The target, glycine cleavage system protein GcvH from a Lentisphaerota bacterium: MKYYTEDHVWVEIRGDEATIGISQYAVDELGDIEYIELPLEDEDIIVGDDIGLLESNKDSISIYAPLSGTITAVNEELESEPTLISDAPEEKGWICKISNIDDSELDDMMNETSYKKFLRTLNKKAKR

The starting design, a 79-residue minibinder: SELEELTRILFFLMFRILEIRIELKETREEIENGGGNRFEKEIEYGALRAELKSLQKLRDIVFKMRMKAKKRLEEEEEQ

A model of the two together, with the target as the first chain:
């Protein structure tokens, strides 16, 4: 089951592990990614921390930690192939995995249905 | 050029952020492994986190400045 934040970060939980990435909406807005700043394996993070950066030729977005925990894996393929995020942000384009999560922090996140509703409110505001 | 100078500053900030992330990881390991003065290490950890947040804010500012400089250059080249 995937959860989403207003910062366009998704989380998928499997057992004690959470996989983290950015949503398709964020990739569509950002464009083709040229540079990526990743967190470090074994780094402790706190919900809301800036754990990374994605840069395209027209914009950047910070990756904000959706949950507190310890990073257990980073997608090393992204260092040489950042287009994986552009092509499949919610599949092969995952960014990191964390453990030691606090399940109560999931209460502040949206499921897919709520996230799609949230996106519709952004589209109404983003008409410029 | 402004774009070149801002690019150098941005790379410096990104490198410094990486260094601080490494220092945070090492400091956390020292706290977990015990030994020495844990209170002093916790203070050091907190100071590193505050420095990281400050550098990240500056990186975001410099990135925005760099994007504006890039956009102005592209506009000049078109007309």
């Amino acid at each position: 089951m995937k959860y989403y934040t207003e910062d366009h970060v998704w989380v998928e939980i499997r057992g004690d592990e959470a996989t983290i990435g950015i949503s398709q909406y964020a990739v569509d807005e950002l464009g083709d990614i040229e540079y990526i700043e990743l967190p470090l394996e074994d780094e402790d993070i706190i919900v809301g921390d800036d754990i990374g950066l994605l840069e395209s030729n027209k914009d950047s977005i910070s990756i904000y930690a959706p949950l507190s925990g310890t990073i257990t894996a980073v997608n090393e393929e992204l260092e040489s192939e950042p287009t994986l995020i552009s092509d499949a942000p919610e599949e092969k384009g995952w960014i990191c995995k964390i453990s030691n999560i606090d399940d109560s922090e999931l209460d502040d996140m949206m499921n897919e249905t709520s996230y799609k509703k949230f996106l519709r409110t952004l589209n109404k505001k983003a008409k410029r | 050029s402004e774009l070149e100078e801002l690019t150098r500053i941005l790379f410096f900030l990104m490198f410094r952020i990486l260094e601080i992330r490494i220092e945070l990881k090492e400091t956390r390991e020292e706290i977990e492994n015990g030994g020495g003065n844990r209170f002093e290490k916790e203070i050091e950890y907190g100071a590193l986190r505050a420095e990281l947040k400050s550098l990240q804010k500056l990186r975001d500012i410099v990135f925005k400045m760099r994007m504006k400089a890039k956009k102005r250059l592209e506009e000049e080249e078109e007309q």

The site on GcvH was a strongly acidic surface of strands and loops. Its carboxylates included Glu37, Glu43, Asp44, Asp49, Asp50 and Glu55, among which Tyr35, Leu40 and Leu53 offered nonpolar surface. The binder lay against it with two helices.

The structures and binding effects described here were inferred by computation, not observed in experiments. Each step applied one or two replacements to the working design, the best binder up to that point.

## Step 1: Tyr45→Leu

Replacing Tyr45 with leucine in helix 2 decreased predicted affinity, and the tyrosine was kept. Its ring had only grazed target Asp44, while leucine made no lasting contact. A long, polar-tipped side chain may have suited this acidic spot better, though so faint a contact explained little.

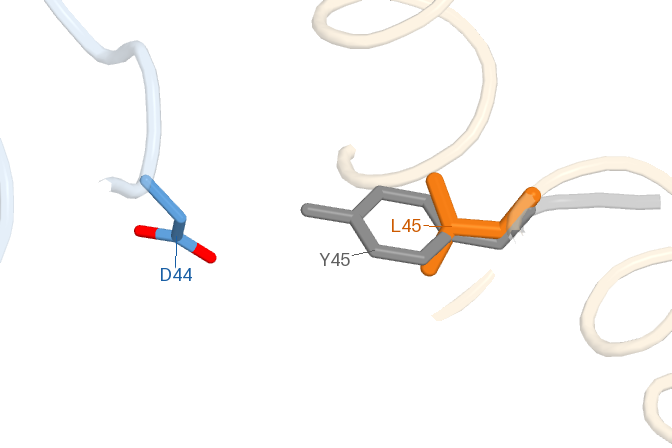
Tyr45→Leu near target Asp44, with the old side chain gray, the new one orange and the target residue blue. Only one of the repeated predictions is pictured each time, with dashes for its possible hydrogen bonds; the text counts only contacts that most of the models share.

## Step 2: Arg21→Asn and Phe63→Met

Predicted affinity decreased sharply with Arg21→Asn in helix 1 and Phe63→Met in helix 2, and both were discarded. Arg21 had formed salt bridges with target Glu37 and Glu43, while Phe63 had rested on target Glu55, Asp59 and Ser60. The variant could not be placed reliably on GcvH, and this step did not separate the two effects.

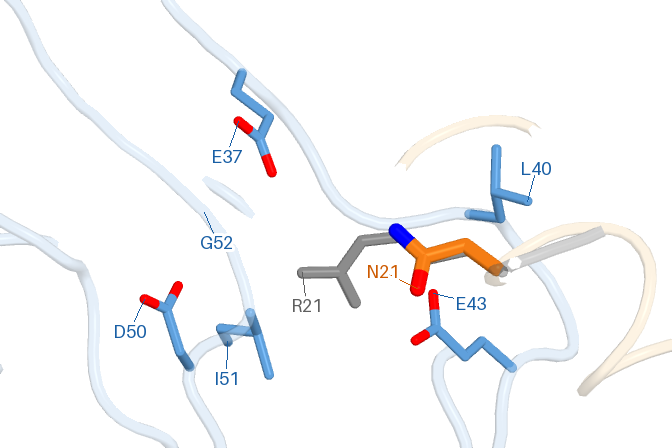
Arg21→Asn, overlaid on the earlier pose, near target Glu37, Leu40, Glu43 and Asp50.

## Step 3: Ile17→Leu

The helix 1 replacement Ile17→Leu left predicted affinity about the same and was not adopted. Isoleucine had brushed target Glu37, whereas its isomer found no steady partner. Binder Ile22 also lost contact with target Leu40, at no evident cost.

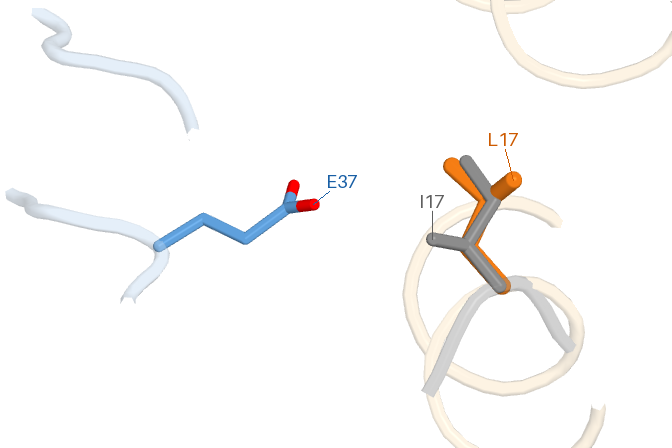
Ile17→Leu beside target Glu37.

## Step 4: Lys25→Arg and Gly36→Pro

Together, Lys25→Arg in helix 1 and Gly36→Pro in the connecting loop increased predicted affinity, and both entered the working design. Arginine preserved lysine's contact with target Asp42 and its hydrogen bond to the Glu41 backbone, and added packing against Leu40. Position 36 made no steady target contact in either form, although proline may have stiffened the loop. Either replacement could have supplied the gain.

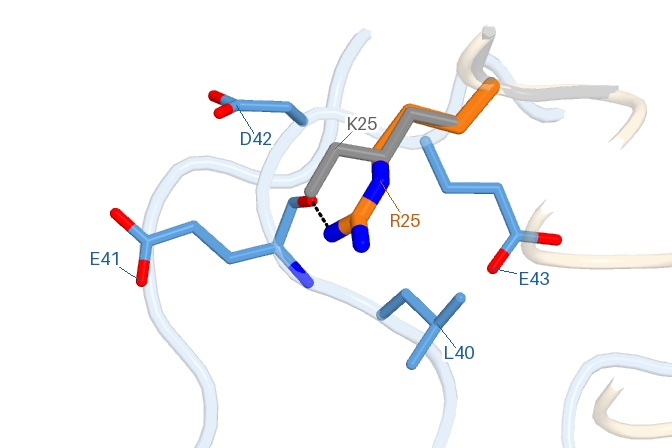
Lys25→Arg beside target Leu40, Glu41, Asp42 and Glu43.

## Step 5: Arg21→Gln

A large decrease in predicted affinity followed Arg21→Gln, so arginine stayed. Besides bridging target Glu37 and Glu43, it had packed against Leu40 and Ile51 and hydrogen-bonded to the Asp50 backbone. The glutamine variant had no dependable pose. As with asparagine, a shorter, neutral amide probably could not stand in for a cation spanning two carboxylates.

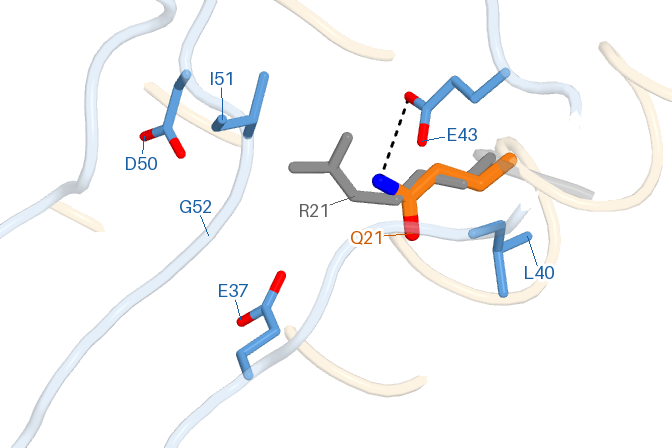
Arg21→Gln among target Glu37, Leu40, Glu43, Asp50 and Ile51.

## Step 6: Gln56→His and Met67→Tyr

The helix 2 pair Gln56→His and Met67→Tyr greatly decreased predicted affinity and was dropped. Glutamine had hydrogen-bonded to the backbone of target Asp50, while histidine bonded to both Glu37 and Asp50. Tyrosine lay on target Asn57, where methionine had touched Lys58. Meanwhile, binder Arg59 and Arg66 lost their salt bridges to target Glu37 and Glu55, respectively. One or both rings may have gained local contacts at the expense of these ion pairs.

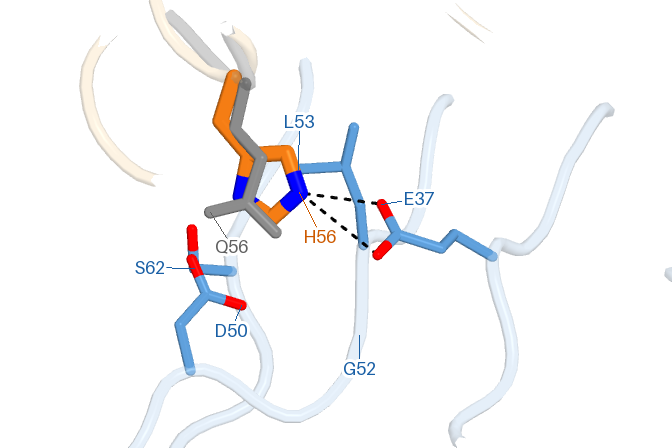
Gln56→His near target Glu37 and Asp50, with the old binder overlaid on the new pose.

## Step 7: Glu44→Arg and Arg59→Leu

Predicted affinity decreased when Glu44→Arg and Arg59→Leu were combined in helix 2, and neither was retained. Binder position 44 had no steady target contact before or after. Arg59 had paired with target Glu37 and Asp50, whereas leucine, unable to form salt bridges, settled against Tyr35. The binder shifted, and its Arg21 lost hold of target Leu40 and Glu43. The missing charge at 59 was the likelier cause, though it was not isolated.

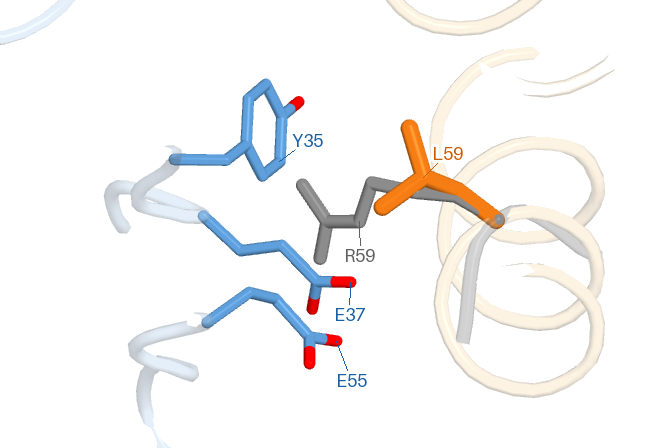
Arg59→Leu near target Tyr35, Glu37 and Glu55, with the old binder overlaid on the new pose.

## Step 8: Glu32→Arg

Reversing a charge in helix 1 with Glu32→Arg increased predicted affinity, and the replacement was carried forward. Glutamate had sat close to target Asp44, acid facing acid. Arginine formed a salt bridge with that same residue, apparently turning repulsion into attraction.

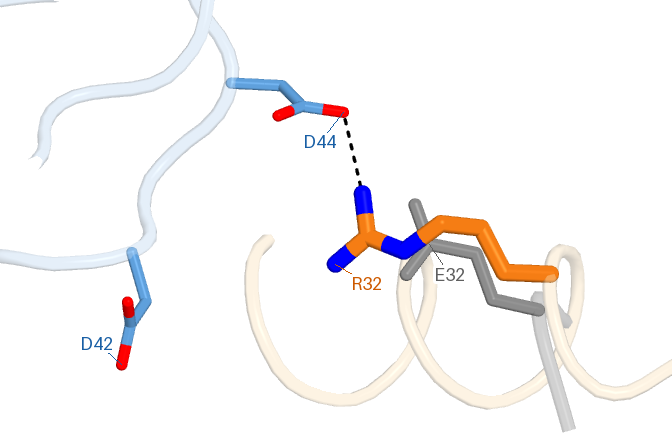
Glu32→Arg beside target Asp42 and Asp44.

## Step 9: Arg49→Ile and Arg66→Lys

With Arg49→Ile and Arg66→Lys in helix 2, predicted affinity decreased, so both arginines remained. Isoleucine gave up the salt bridge to target Asp49 and found no other partner. Lysine maintained the bridge to target Glu55, and binder Lys70 gained a hydrogen bond to the target's Asn57 backbone. The contacts thus pointed toward position 49 without excluding an effect at 66.

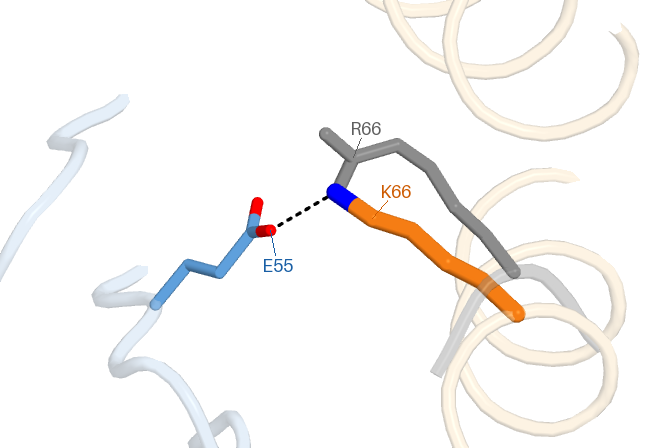
Arg66→Lys beside target Glu55.

## Step 10: Asp60→Thr and Met67→Val

Introducing Asp60→Thr and Met67→Val into helix 2 increased predicted affinity, and both joined the working design. Aspartate had faced the like charge of target Asp50. Threonine, with a methyl and a hydroxyl, instead packed against Leu53 and hydrogen-bonded to Ser62. Valine touched target Glu55, Lys58 and Asp59, where methionine had met Asn57 and Lys58.

Other contacts adjusted: binder Phe63 reached target Tyr35, and binder Arg21 moved its hydrogen bond from the target backbone at Asp50 to Ile51. Relief of repulsion plausibly contributed, but the gain belonged to the pair.

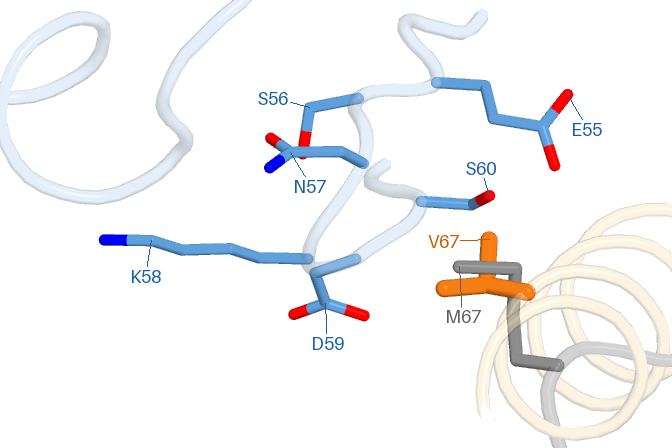
Met67→Val beside the target stretch from Glu55 to Ser60.

## Step 11: Phe63→Met

On its own, Phe63→Met decreased predicted affinity steeply and was rejected. Methionine still touched target Leu53, Glu55 and Ser60 but lost Tyr35. Hydrogen bonds from binder Thr60 to target Ser62 and from binder Lys64 to the target's Ser60 backbone also disappeared. The broad, rigid ring probably seated helix 2 in a way that a flexible chain could not.

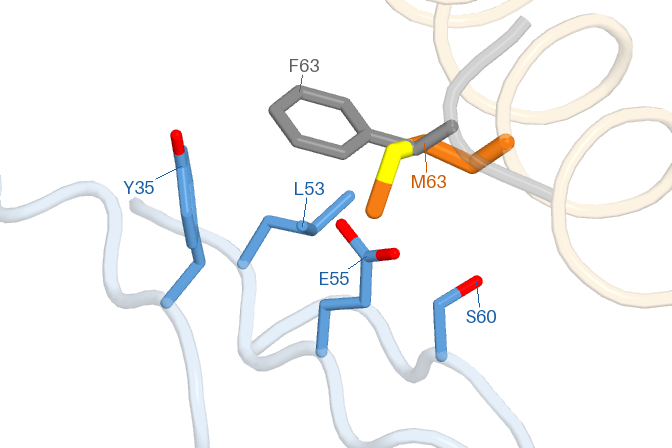
Phe63→Met among target Tyr35, Leu53, Glu55 and Ser60.

## Step 12: Lys41→Arg

Predicted affinity was essentially unchanged by Lys41→Arg, and lysine was kept. Neither side chain engaged the target from this part of helix 2, and the charge was conserved.

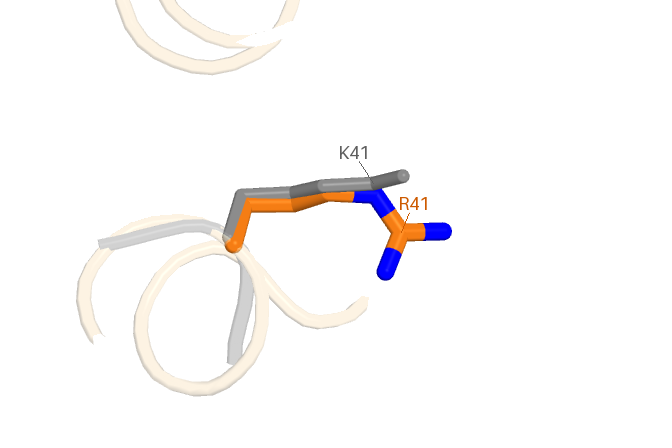
Lys41→Arg, with no target residue near enough to be drawn.

## Step 13: Arg59→Asn

The single replacement Arg59→Asn brought a large decrease in predicted affinity and was discarded. Arginine had lain against target Leu53 while bridging Glu37 and Asp50. With asparagine, no reliable pose emerged, presumably because it lacked both the reach and the charge.

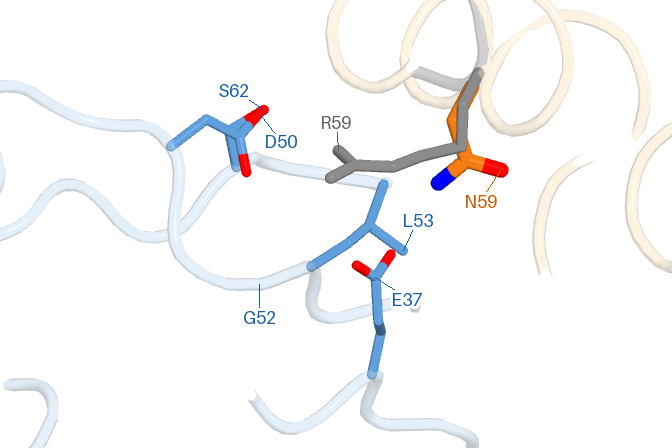
Arg59→Asn, overlaid on the earlier pose, near target Glu37, Asp50 and Leu53.

## Step 14: Met14→Leu and Arg28→Met

In helix 1, Met14→Leu with Arg28→Met made no appreciable difference to predicted affinity, and the working design stood. Leucine rested on target Glu37 as methionine had. Met28 only grazed target Asp44, so arginine's salt bridge there was lost without a net penalty for the pair.

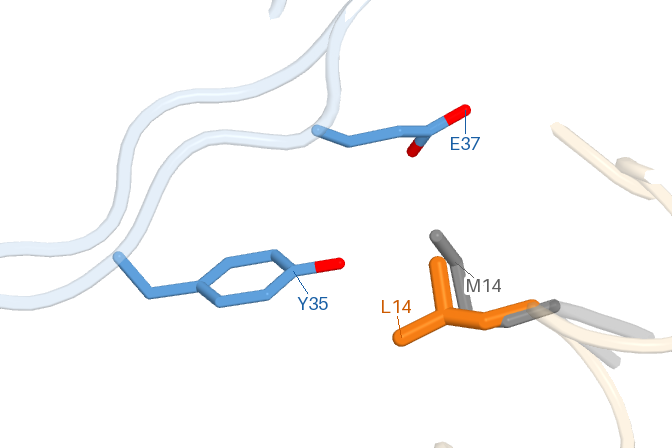
Met14→Leu beside target Tyr35 and Glu37.

## Step 15: Arg59→Gln

Predicted affinity decreased greatly with Arg59→Gln, and arginine was retained. Although longer than asparagine, glutamine likewise gave no trustworthy pose. Taken with the leucine and asparagine variants, this suggested that target Glu37 and Asp50 required a positive partner.

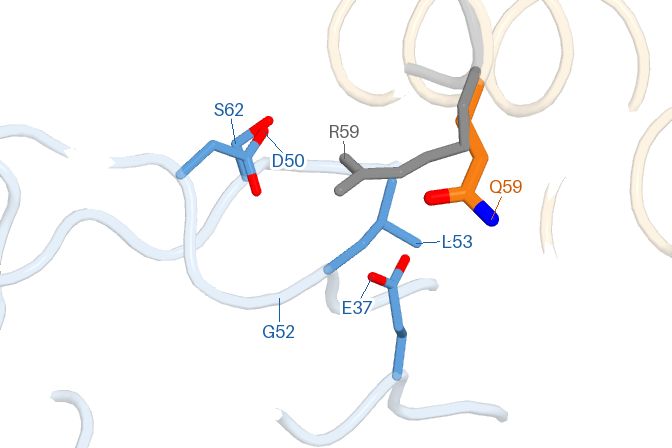
Arg59→Gln, overlaid on the earlier pose, near target Glu37, Asp50 and Leu53.

## Step 16: Lys71→Gln

Late in helix 2, Lys71→Gln left predicted affinity roughly level and was not taken up. Lysine had leaned on target Lys58 and hydrogen-bonded to its backbone, while glutamine bonded to the Asn57 backbone. One contact with this loop seemed to serve as well as the other.

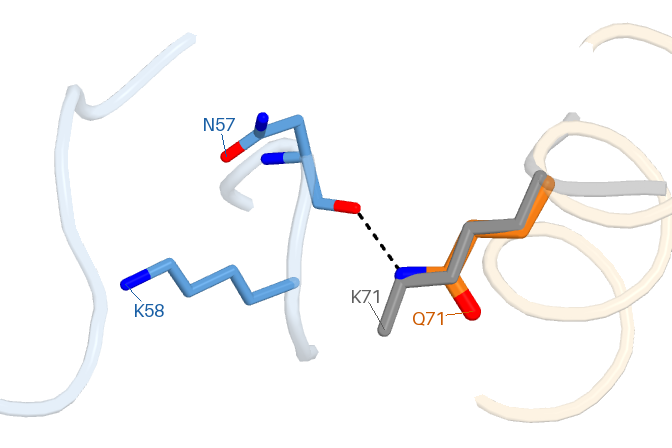
Lys71→Gln beside target Asn57 and Lys58.

## Step 17: Met14→Leu and Thr60→Asp

Combining Met14→Leu with Thr60→Asp decreased predicted affinity, and neither was kept. Leu14 only skimmed target Tyr35 and Glu37. Aspartate lost threonine's contacts with target Leu53 and Ser62 and again approached Asp50. Binder Phe63 parted from target Tyr35, and binder Lys64 lost its salt bridge to target Asp59. Because Leu14 had been tolerated in step 14, the restored acid was the more probable cause.

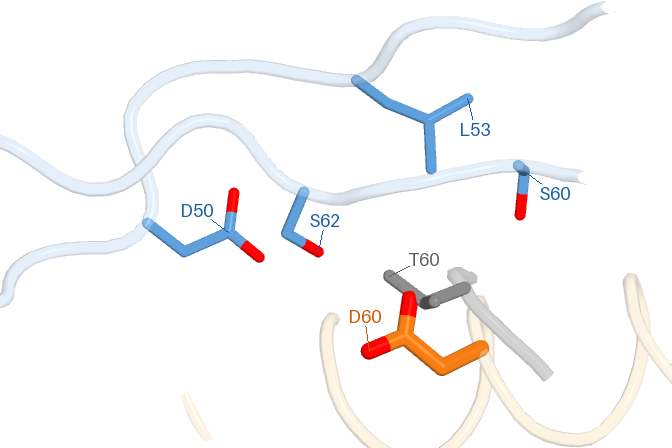
Thr60→Asp near target Asp50, Leu53, Ser60 and Ser62.

## Step 18: Arg28→Met

Made alone, Arg28→Met had little effect on predicted affinity, and arginine stayed. Its salt bridge with target Asp44 gave way to a glancing contact. Binder Arg32 also paired with Asp44, which may have made a second cation dispensable.

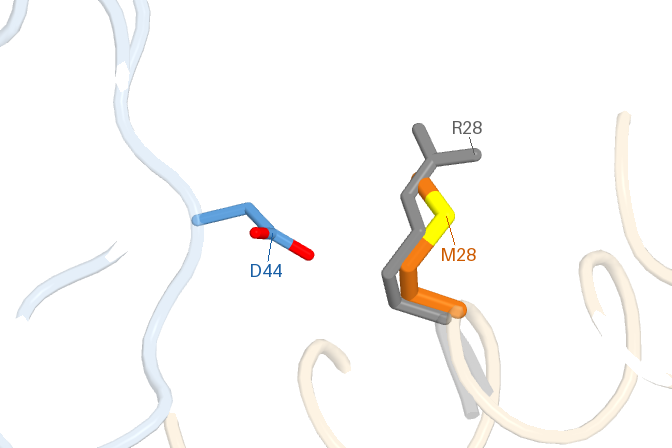
Arg28→Met beside target Asp44.

## The resulting design

The best design came from step 10: SELEELTRILFFLMFRILEIRIELRETREEIRNGGPNRFEKEIEYGALRAELKSLQKLRTIVFKMRVKAKKRLEEEEEQ

It carried Lys25→Arg, Glu32→Arg, Gly36→Pro, Asp60→Thr and Met67→Val. Its interface was modelled with confidence, and its predicted affinity was far above that of the starting design.

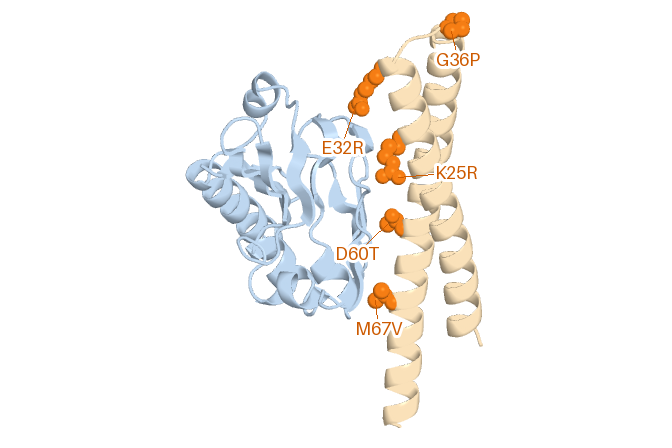
The final complex, with GcvH pale blue, the binder pale orange and the replaced side chains as orange spheres.

## What GcvH favored in a binder

The predictions favored long, positive side chains aimed at the target's carboxylates. Foremost were binder Arg21, between target Glu37 and Glu43, and binder Arg59, between Glu37 and Asp50. Arginine was also preferred at binder position 32, facing target Asp44, and on the evidence of paired replacements possibly at 25 and 49.

Near target Tyr35 and Leu53, the models favored phenylalanine at binder position 63, accompanied by the compact, neutral pair Thr60 and Val67. Binder positions 14, 17, 28, 41 and 71 appeared tolerant of the alternatives tried.

The predictions argued against neutral residues at 21 or 59, methionine at 63, leucine at 45, and His56 combined with Tyr67. They also disfavored an acid at 32 and probably at 60, where it faced one of the target's own carboxylates.